Student: Which surface of the target does this nanobody cover?

Tutor: It covers a helix face and the neighbouring loops of an OmpR/PhoB-type domain-containing protein from Orrella marina. Every structure and outcome here is computed, and none is measured.

Student: The target sequence is: MRRRLGGTTTGESIPRLERRKLCGTQSEVMLTTTEALVLAALARAGGRQLRTEQIIQAIGKDPESYQKHSLEAAMTRLRKKIQDACADDLALQSVRGEGYRLSASVQIITG

The starting nanobody is: QVQLVESGGGSVQAGGSLRLSCAASGSLSSNYAAAWFRQAPGKGREGVAVIYNGGTGSDAVKGRFTISQDNAKNTLYLQMNSLKPEDTAMYYCAAVRGDDDNVLSLAELLYAYWGQGTQVTVSS

This is the structural model for those sequences.
Amino acid sequence: MRRRLGGTTTGESIPRLERRKLCGTQSEVMLTTTEALVLAALARAGGRQLRTEQIIQAIGKDPESYQKHSLEAAMTRLRKKIQDACADDLALQSVRGEGYRLSASVQIITG
Amino acid sequence: QVQLVESGGGSVQAGGSLRLSCAASGSLSSNYAAAWFRQAPGKGREGVAVIYNGGTGSDAVKGRFTISQDNAKNTLYLQMNSLKPEDTAMYYCAAVRGDDDNVLSLAELLYAYWGQGTQVTVSS
Repeated sequence: MRRRLGGTTTGESIPRLERRKLCGTQSEVMLTTTEALVLAALARAGGRQLRTEQIIQAIGKDPESYQKHSLEAAMTRLRKKIQDACADDLALQSVRGEGYRLSASVQIITG
Repeated sequence: QVQLVESGGGSVQAGGSLRLSCAASGSLSSNYAAAWFRQAPGKGREGVAVIYNGGTGSDAVKGRFTISQDNAKNTLYLQMNSLKPEDTAMYYCAAVRGDDDNVLSLAELLYAYWGQGTQVTVSS
């Protein structure tokens, strides 16, 4: 089988997250710390999917006390930034009753 | 660019104390989050403590380690008390330019600048 056509090899067209910078195939966008933590947690999760409580924990907040509307606002902004940087290559999707998922892989670049 | 150099590591008996220092080139102003991480042999690098805008956060070292900084000296400190053998690790200073989010985080992926590390060894 030739190189994975629906997936990319290292350094090709898959979205990349370097600290707070999300790099798509055609543009880059800066994320806030919260947005970067959410994206990284989803990208590393099994199935690229987390329940809402797991996302709140991943950003360092207590699910019992953190305001749900604050998370929803952050997810709305993150979804827009993903669309701007990645267009059809990556989407942040709501999962009814289960939380959120990413439609594709994101390579996380650490220093 | 920020360059970071750790010092103060060494060997100590269990129950003892050490103070690590991290000297920064240029200003480690309030615009930077600064943190200590550690890595024991065969394990991943884990966050220990972070300071940003005068606020601090730490992992589950049960209050034994305290981060502080001296802006006049461009130096970050880690006071390590009641040391245990499981604290044996290479300790790293790290920094990243903060954003308006003001979120204190020990997520390794966020940090842009890293020192070379200083070894801490705690014997029984």

Numbering runs sequentially along each chain, without an antibody scheme. Where do the two meet?

Tutor: At the binder's CDR3. Its D99 forms a salt bridge with target R20 and hydrogen bonds with target T33, while its D101 hydrogen bonds to target T33 and T34. Binder V103, L109, L110 and A112 add packing. We compare each variant with the parent sequence, meaning the best design so far, and all substitutions are in the binder.

Student: Binder G98 grazes target R20, and binder L110 rests against target L37. Is the G98W+L110D variant predicted to bind more tightly than the parent sequence?

Tutor: No, far less tightly, and no reliable binding mode emerges. A carboxylate probably suits the target's leucine poorly, and tryptophan may crowd the loop, but their effects cannot be separated.

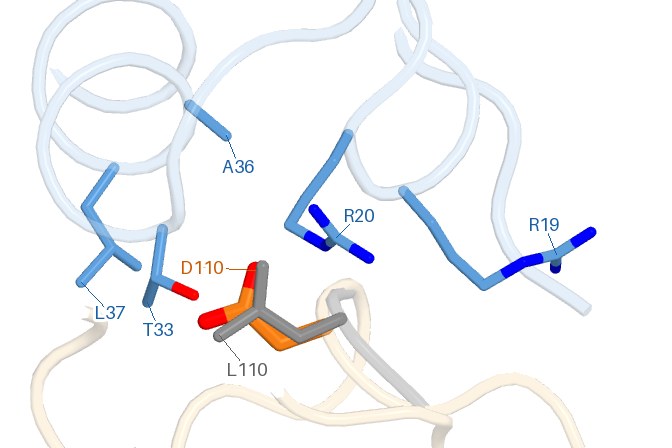
L110D is overlaid on the parent's pose near target R19, T33 and L37, with the old side chain gray, the new one orange and target residues blue. Here and below, any dashes link polar atoms that lie close in one sampled model; the text counts only contacts that most of the models share.

Student: Binder L109 lies against target R19. What would you expect L109K to do to binding strength?

Tutor: Probably weaken it greatly. The binder's placement becomes uncertain, perhaps because lysine brings a positive charge beside an arginine.

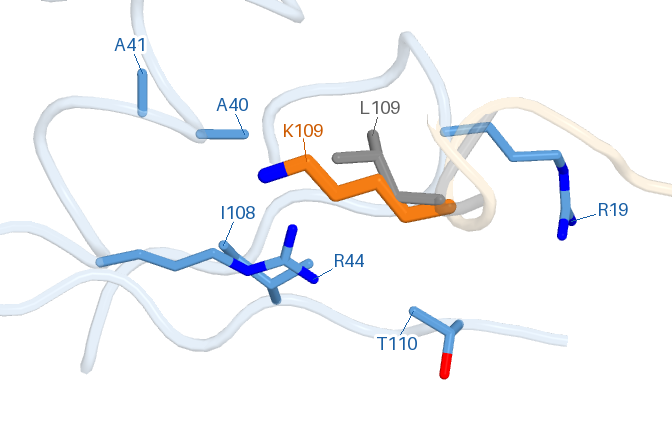
L109K is overlaid on the parent's pose near target R19, A40 and R44.

Student: R97N+L109D replaces that same leucine and binder R97, which brushes target R20. Does the variant gain or lose predicted affinity?

Tutor: It loses a great deal, with no dependable complex to inspect. An opposite charge near target R19 is evidently not enough, although R97N may share the blame.

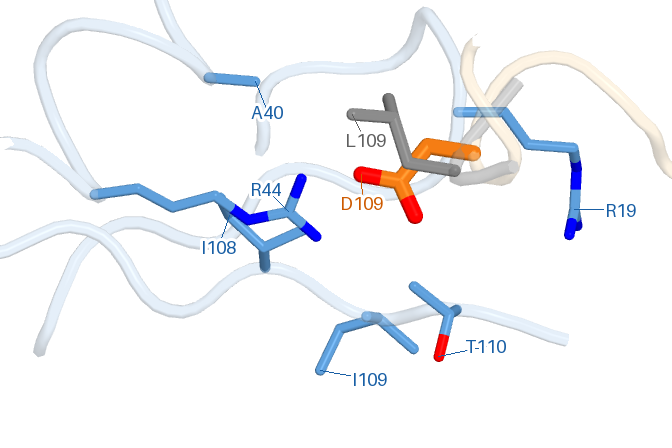
L109D is overlaid on the parent's pose near target R19, R44 and I108.

Student: S105A+L109R changes the leucine again, plus binder S105, which skims target L37. Is modelled binding tighter?

Tutor: No, much weaker, and the binder finds no clear position. S105A could contribute, but three charged replacements now suggest that binder position 109 needs a nonpolar side chain.

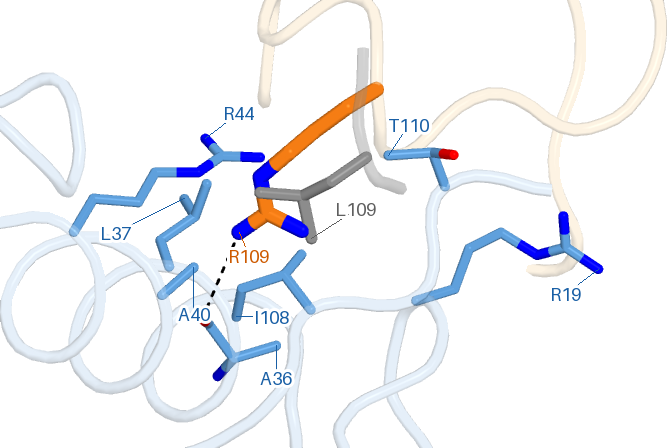
L109R is shown with target R19, L37, A40 and R44.

Student: Binder Y52, in CDR2, has no lasting target contact, while L109 has its contact with target R19. What would you expect from Y52F+L109F?

Tutor: Probably much stronger binding, so this becomes the parent sequence. Binder F109 reaches target L17, R19, A36, L37, A40 and I108. Binder S105 also settles against target L37, and binder D99 against target T33. The ring appears to fill a largely hydrophobic pocket beside the helix, though this pair alone cannot assign the credit.

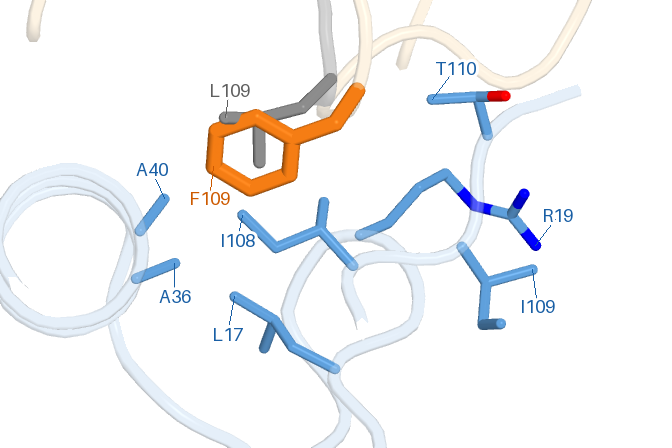
L109F is shown with target L17, R19, A36, A40 and I108.

Student: Binder S58, in CDR2, makes no regular contact, and binder A112 leans on target R19. Does S58A+A112E gain or lose affinity?

Tutor: Neither; predicted affinity is roughly conserved, and the parent sequence stays. Binder E112 still lies against target R19 without forming a salt bridge, which may be why the charge brings no evident benefit.

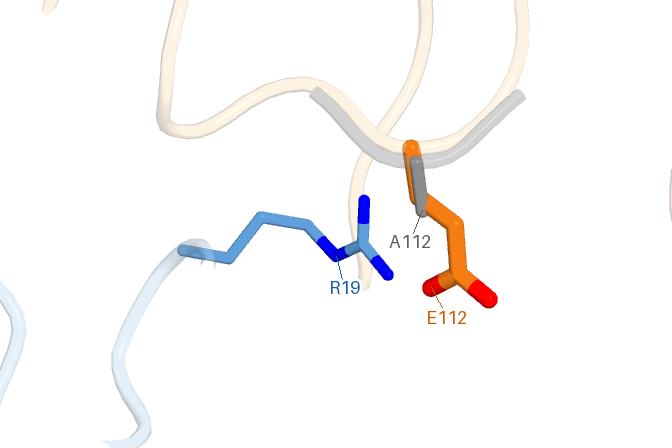
A112E is shown with target R19.

Student: Neither binder G57 in CDR2 nor V96 in CDR3 consistently touches the target. Is G57Y+V96F predicted to bind more tightly?

Tutor: Yes, more tightly, and both substitutions are carried forward. Binder Y57 still has no stable contact, but F96 meets target T33. Covering that threonine with a larger side chain plausibly helps, although the two substitutions arrive together.

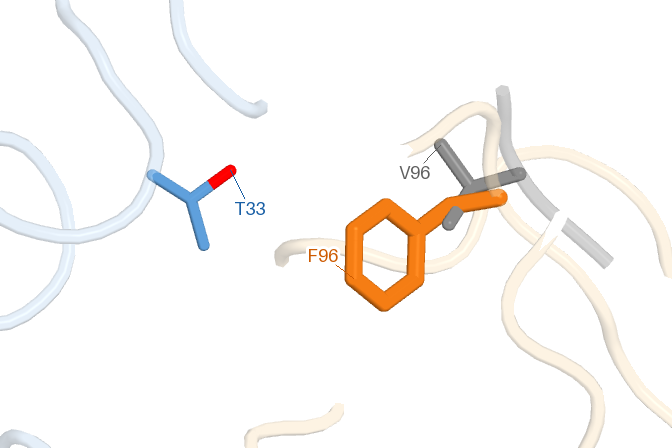
V96F is shown with target T33.

Student: Binder D99 presses against target R20 and T33, forming a salt bridge with the first and hydrogen bonds with the second. What would you expect D99S to do to binding?

Tutor: Probably strengthen it, and it joins the parent sequence. The salt bridge goes, but binder S99 keeps the hydrogen bonds to the side chain and backbone of target T33 and contacts target T32. The backbone of binder G98 gains a hydrogen bond to target R20. The smaller serine may let that arginine engage the loop's backbone instead.

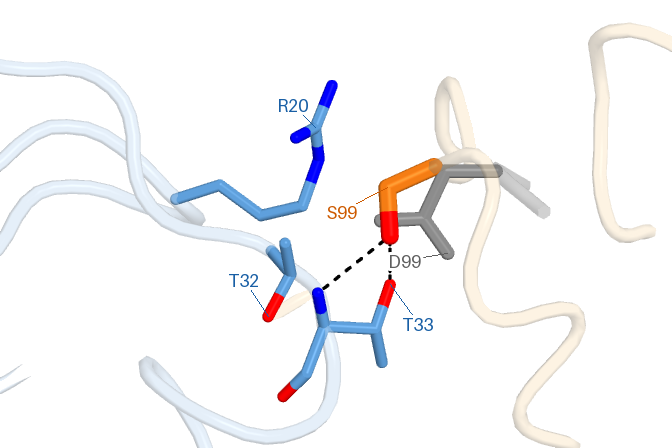
D99S is shown with target R20, T32 and T33.

Student: F96V takes away the ring that covers target T33. Does predicted affinity rise or fall?

Tutor: It falls sharply. Binder V96 only grazes target R19, and a backbone hydrogen bond from binder R97 to target R20 disappears. Added contacts of binder S99 with target R20 and binder D101 with target T32 do not compensate. Since binder Y57 remains, this isolates F96, which may support the loop as well as touch the target.

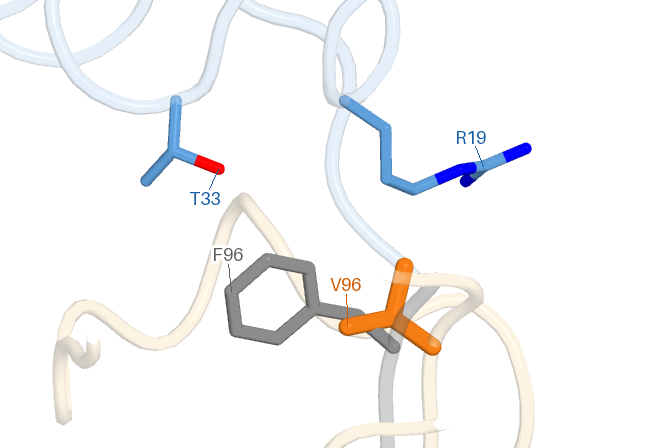
F96V is shown with target R19 and T33.

Student: Binder A107 is just within reach of target L37. Is A107Y computed to bind more tightly than the parent sequence?

Tutor: No, far less tightly. The tyrosine does lie against target L37, but binder R97 and G98 lose their backbone hydrogen bonds to target R20, and binder S99 leaves target T32. The added bulk seems to displace the loop, buying one contact at the expense of others.

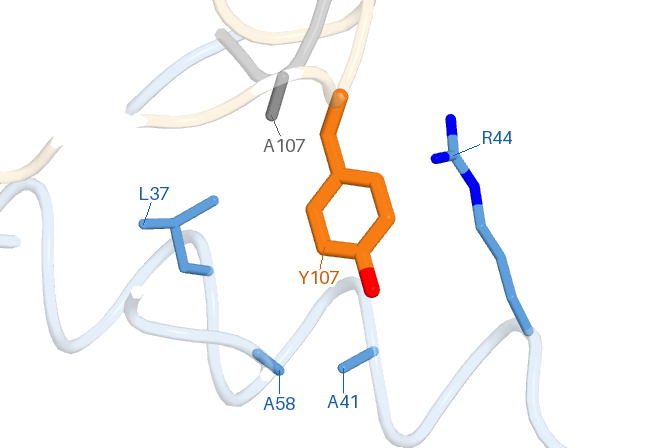
A107Y is shown with target L37, A41, R44 and A58.

Student: Binder R97 bonds to target R20 through its backbone, and binder S99 engages target T32 and T33. What would you expect from R97S+S99D?

Tutor: Probably weaker binding. Binder D99 regains the salt bridge and keeps the threonine contacts, but S97 only brushes target R20, and binder G98 loses its hydrogen bond. This fits the idea that backbone bonding serves that arginine better, though R97S may carry its own cost.

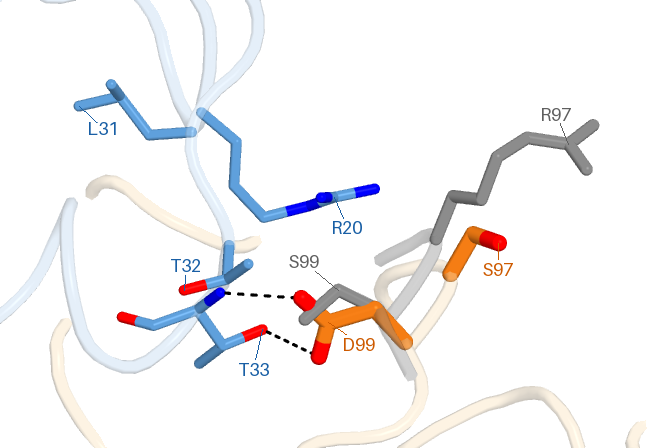
R97S+S99D is shown with target R20, T32 and T33.

Student: Binder F109 sits among target L17, R19, A36, L37, A40 and I108. Does F109L gain or lose modelled affinity?

Tutor: It loses heavily. Leucine makes only glancing contacts with target R19, A40, R44, I108 and T110, while binder L110 picks up target T33. With binder F52 retained, this isolates the value of F109, whose size and shape probably fill the pocket as leucine cannot.

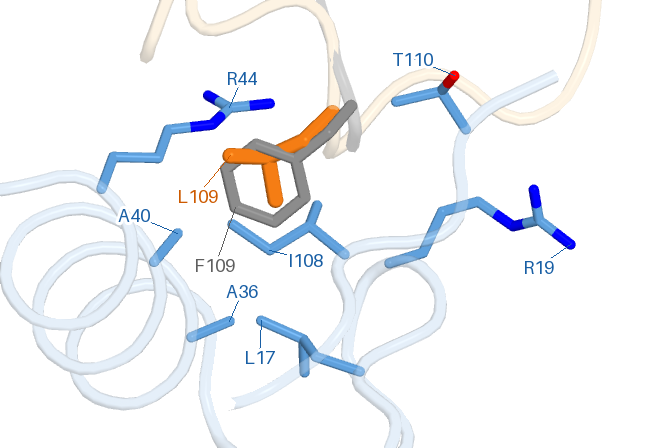
F109L is shown with target L17, R19, A40 and I108.

Student: Binder F96 covers target T33, and binder L110 meets target L37. Is F96P+L110V predicted to bind more tightly?

Tutor: No, much less tightly, and there is no trustworthy arrangement to examine. Proline removes the ring and constrains the backbone, while valine shortens the leucine's reach. Either could be responsible.

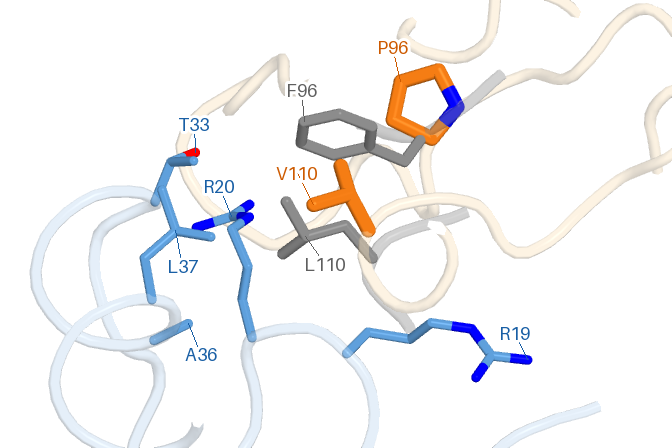
F96P+L110V is overlaid on the parent's pose near target R20, T33 and L37.

Student: What would you expect from L110G alone, which removes the side chain touching target L37?

Tutor: Probably far weaker binding, with the complex left ill defined. Glycine gives up a hydrophobic contact and may also make the loop too flexible.

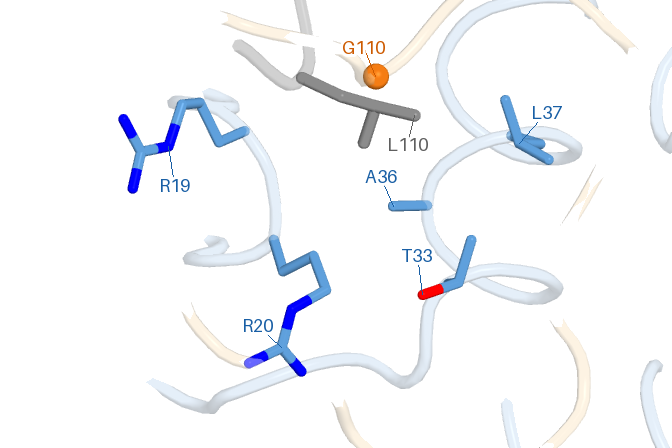
L110G is shown with target T33, A36 and L37.

Student: Binder Y111 has only faint contact with target R19. Does Y111L gain or lose predicted affinity?

Tutor: It loses a great deal, and the binder cannot be placed reliably. So slight a contact does not explain that; the tyrosine might help hold CDR3 in shape.

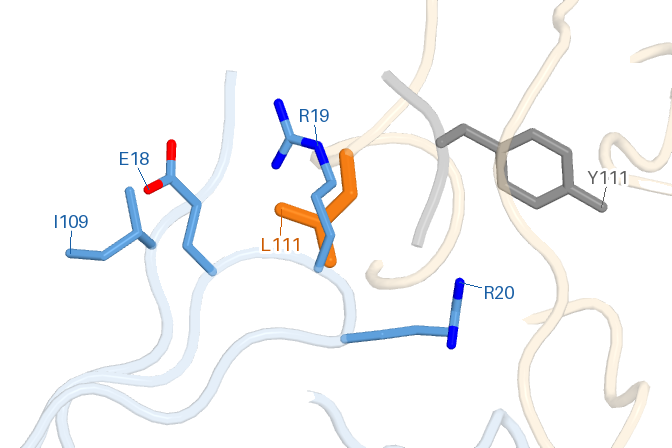
Y111L is overlaid on the parent's pose near target E18, R19 and R20.

Student: L110F+Y111E changes both of those binder residues, beside target L37 and R19 respectively. Is computed binding tighter?

Tutor: No, far weaker, without a convincing bound structure. Losing the tyrosine might suffice, so phenylalanine at binder position 110 cannot be judged separately.

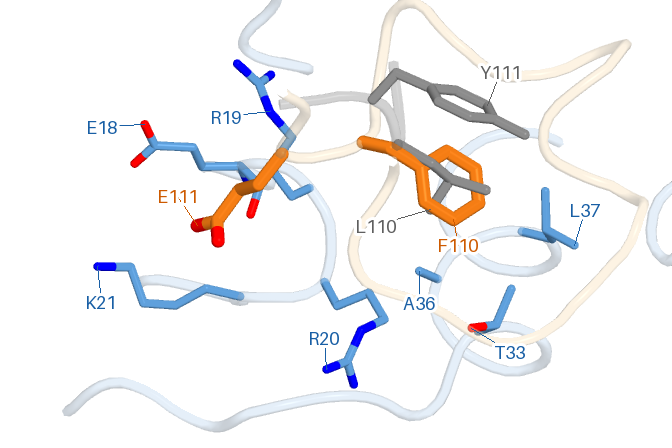
L110F+Y111E is overlaid on the parent's pose near target R19, R20 and L37.

Student: F109E+L110F replaces the binder's ring in the pocket and its leucine on target L37. What would you expect that to do to binding?

Tutor: Probably weaken it severely. No settled orientation is predicted. Burying glutamate among nonpolar residues is likely to be costly, and L110F may add to the problem.

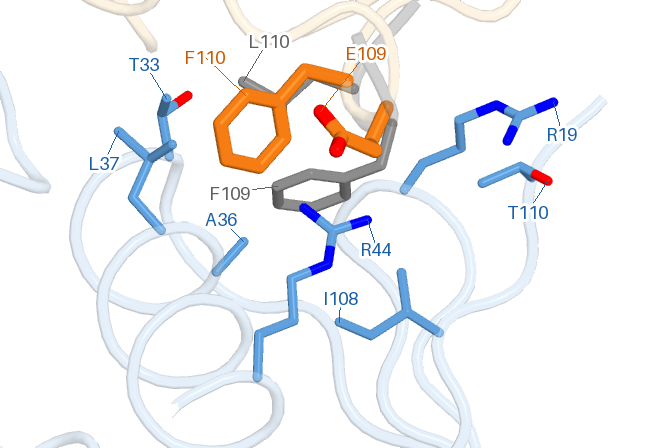
F109E+L110F is overlaid on the parent's pose near target R19, L37 and I108.

Student: Which design comes out best overall?

Tutor: The one carrying Y52F+G57Y+V96F+D99S+L109F. It is predicted to bind far better than the starting nanobody, and its interface is modelled with confidence.

Its sequence is: QVQLVESGGGSVQAGGSLRLSCAASGSLSSNYAAAWFRQAPGKGREGVAVIFNGGTYSDAVKGRFTISQDNAKNTLYLQMNSLKPEDTAMYYCAAFRGSDDNVLSLAEFLYAYWGQGTQVTVSS

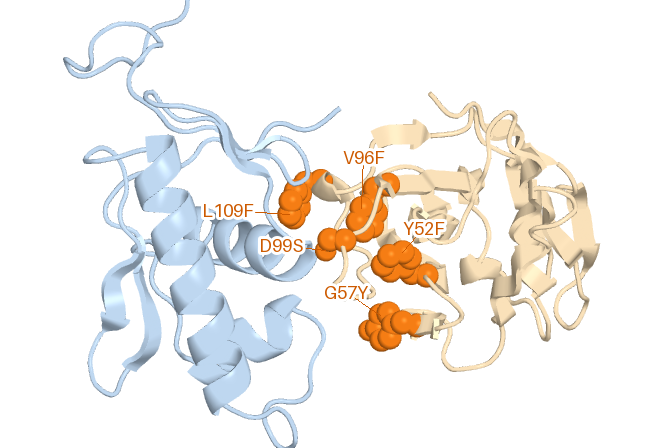
The whole final complex shows the target in pale blue and the binder in pale orange, with side chains that differ from the start as orange spheres.

Student: So what does this target want from a binder?

Tutor: The predictions favor a CDR3 that combines hydrophobic packing with well-placed hydrogen bonds. The packing comes from phenylalanine at binder position 109, in the pocket formed by target L17, R19, A36, L37, A40 and I108, from leucine at binder 110 against target L37, and from phenylalanine at binder 96 over target T33.

On the polar side, they favor serine over aspartate at binder 99, bonding to target T33 while the backbone of binder R97 and G98 holds target R20. Binder D101 bonds to target T33 and T34, though no variant tests it, and neither retained CDR2 substitution is tested alone.

They also favor keeping binder Y111 despite its minimal contact, and avoiding charge at binder 109, a bulky residue like tyrosine at 107, and loss of the side chain at 110. Although the site displays arginines, no variant that adds an acidic residue improves predicted binding.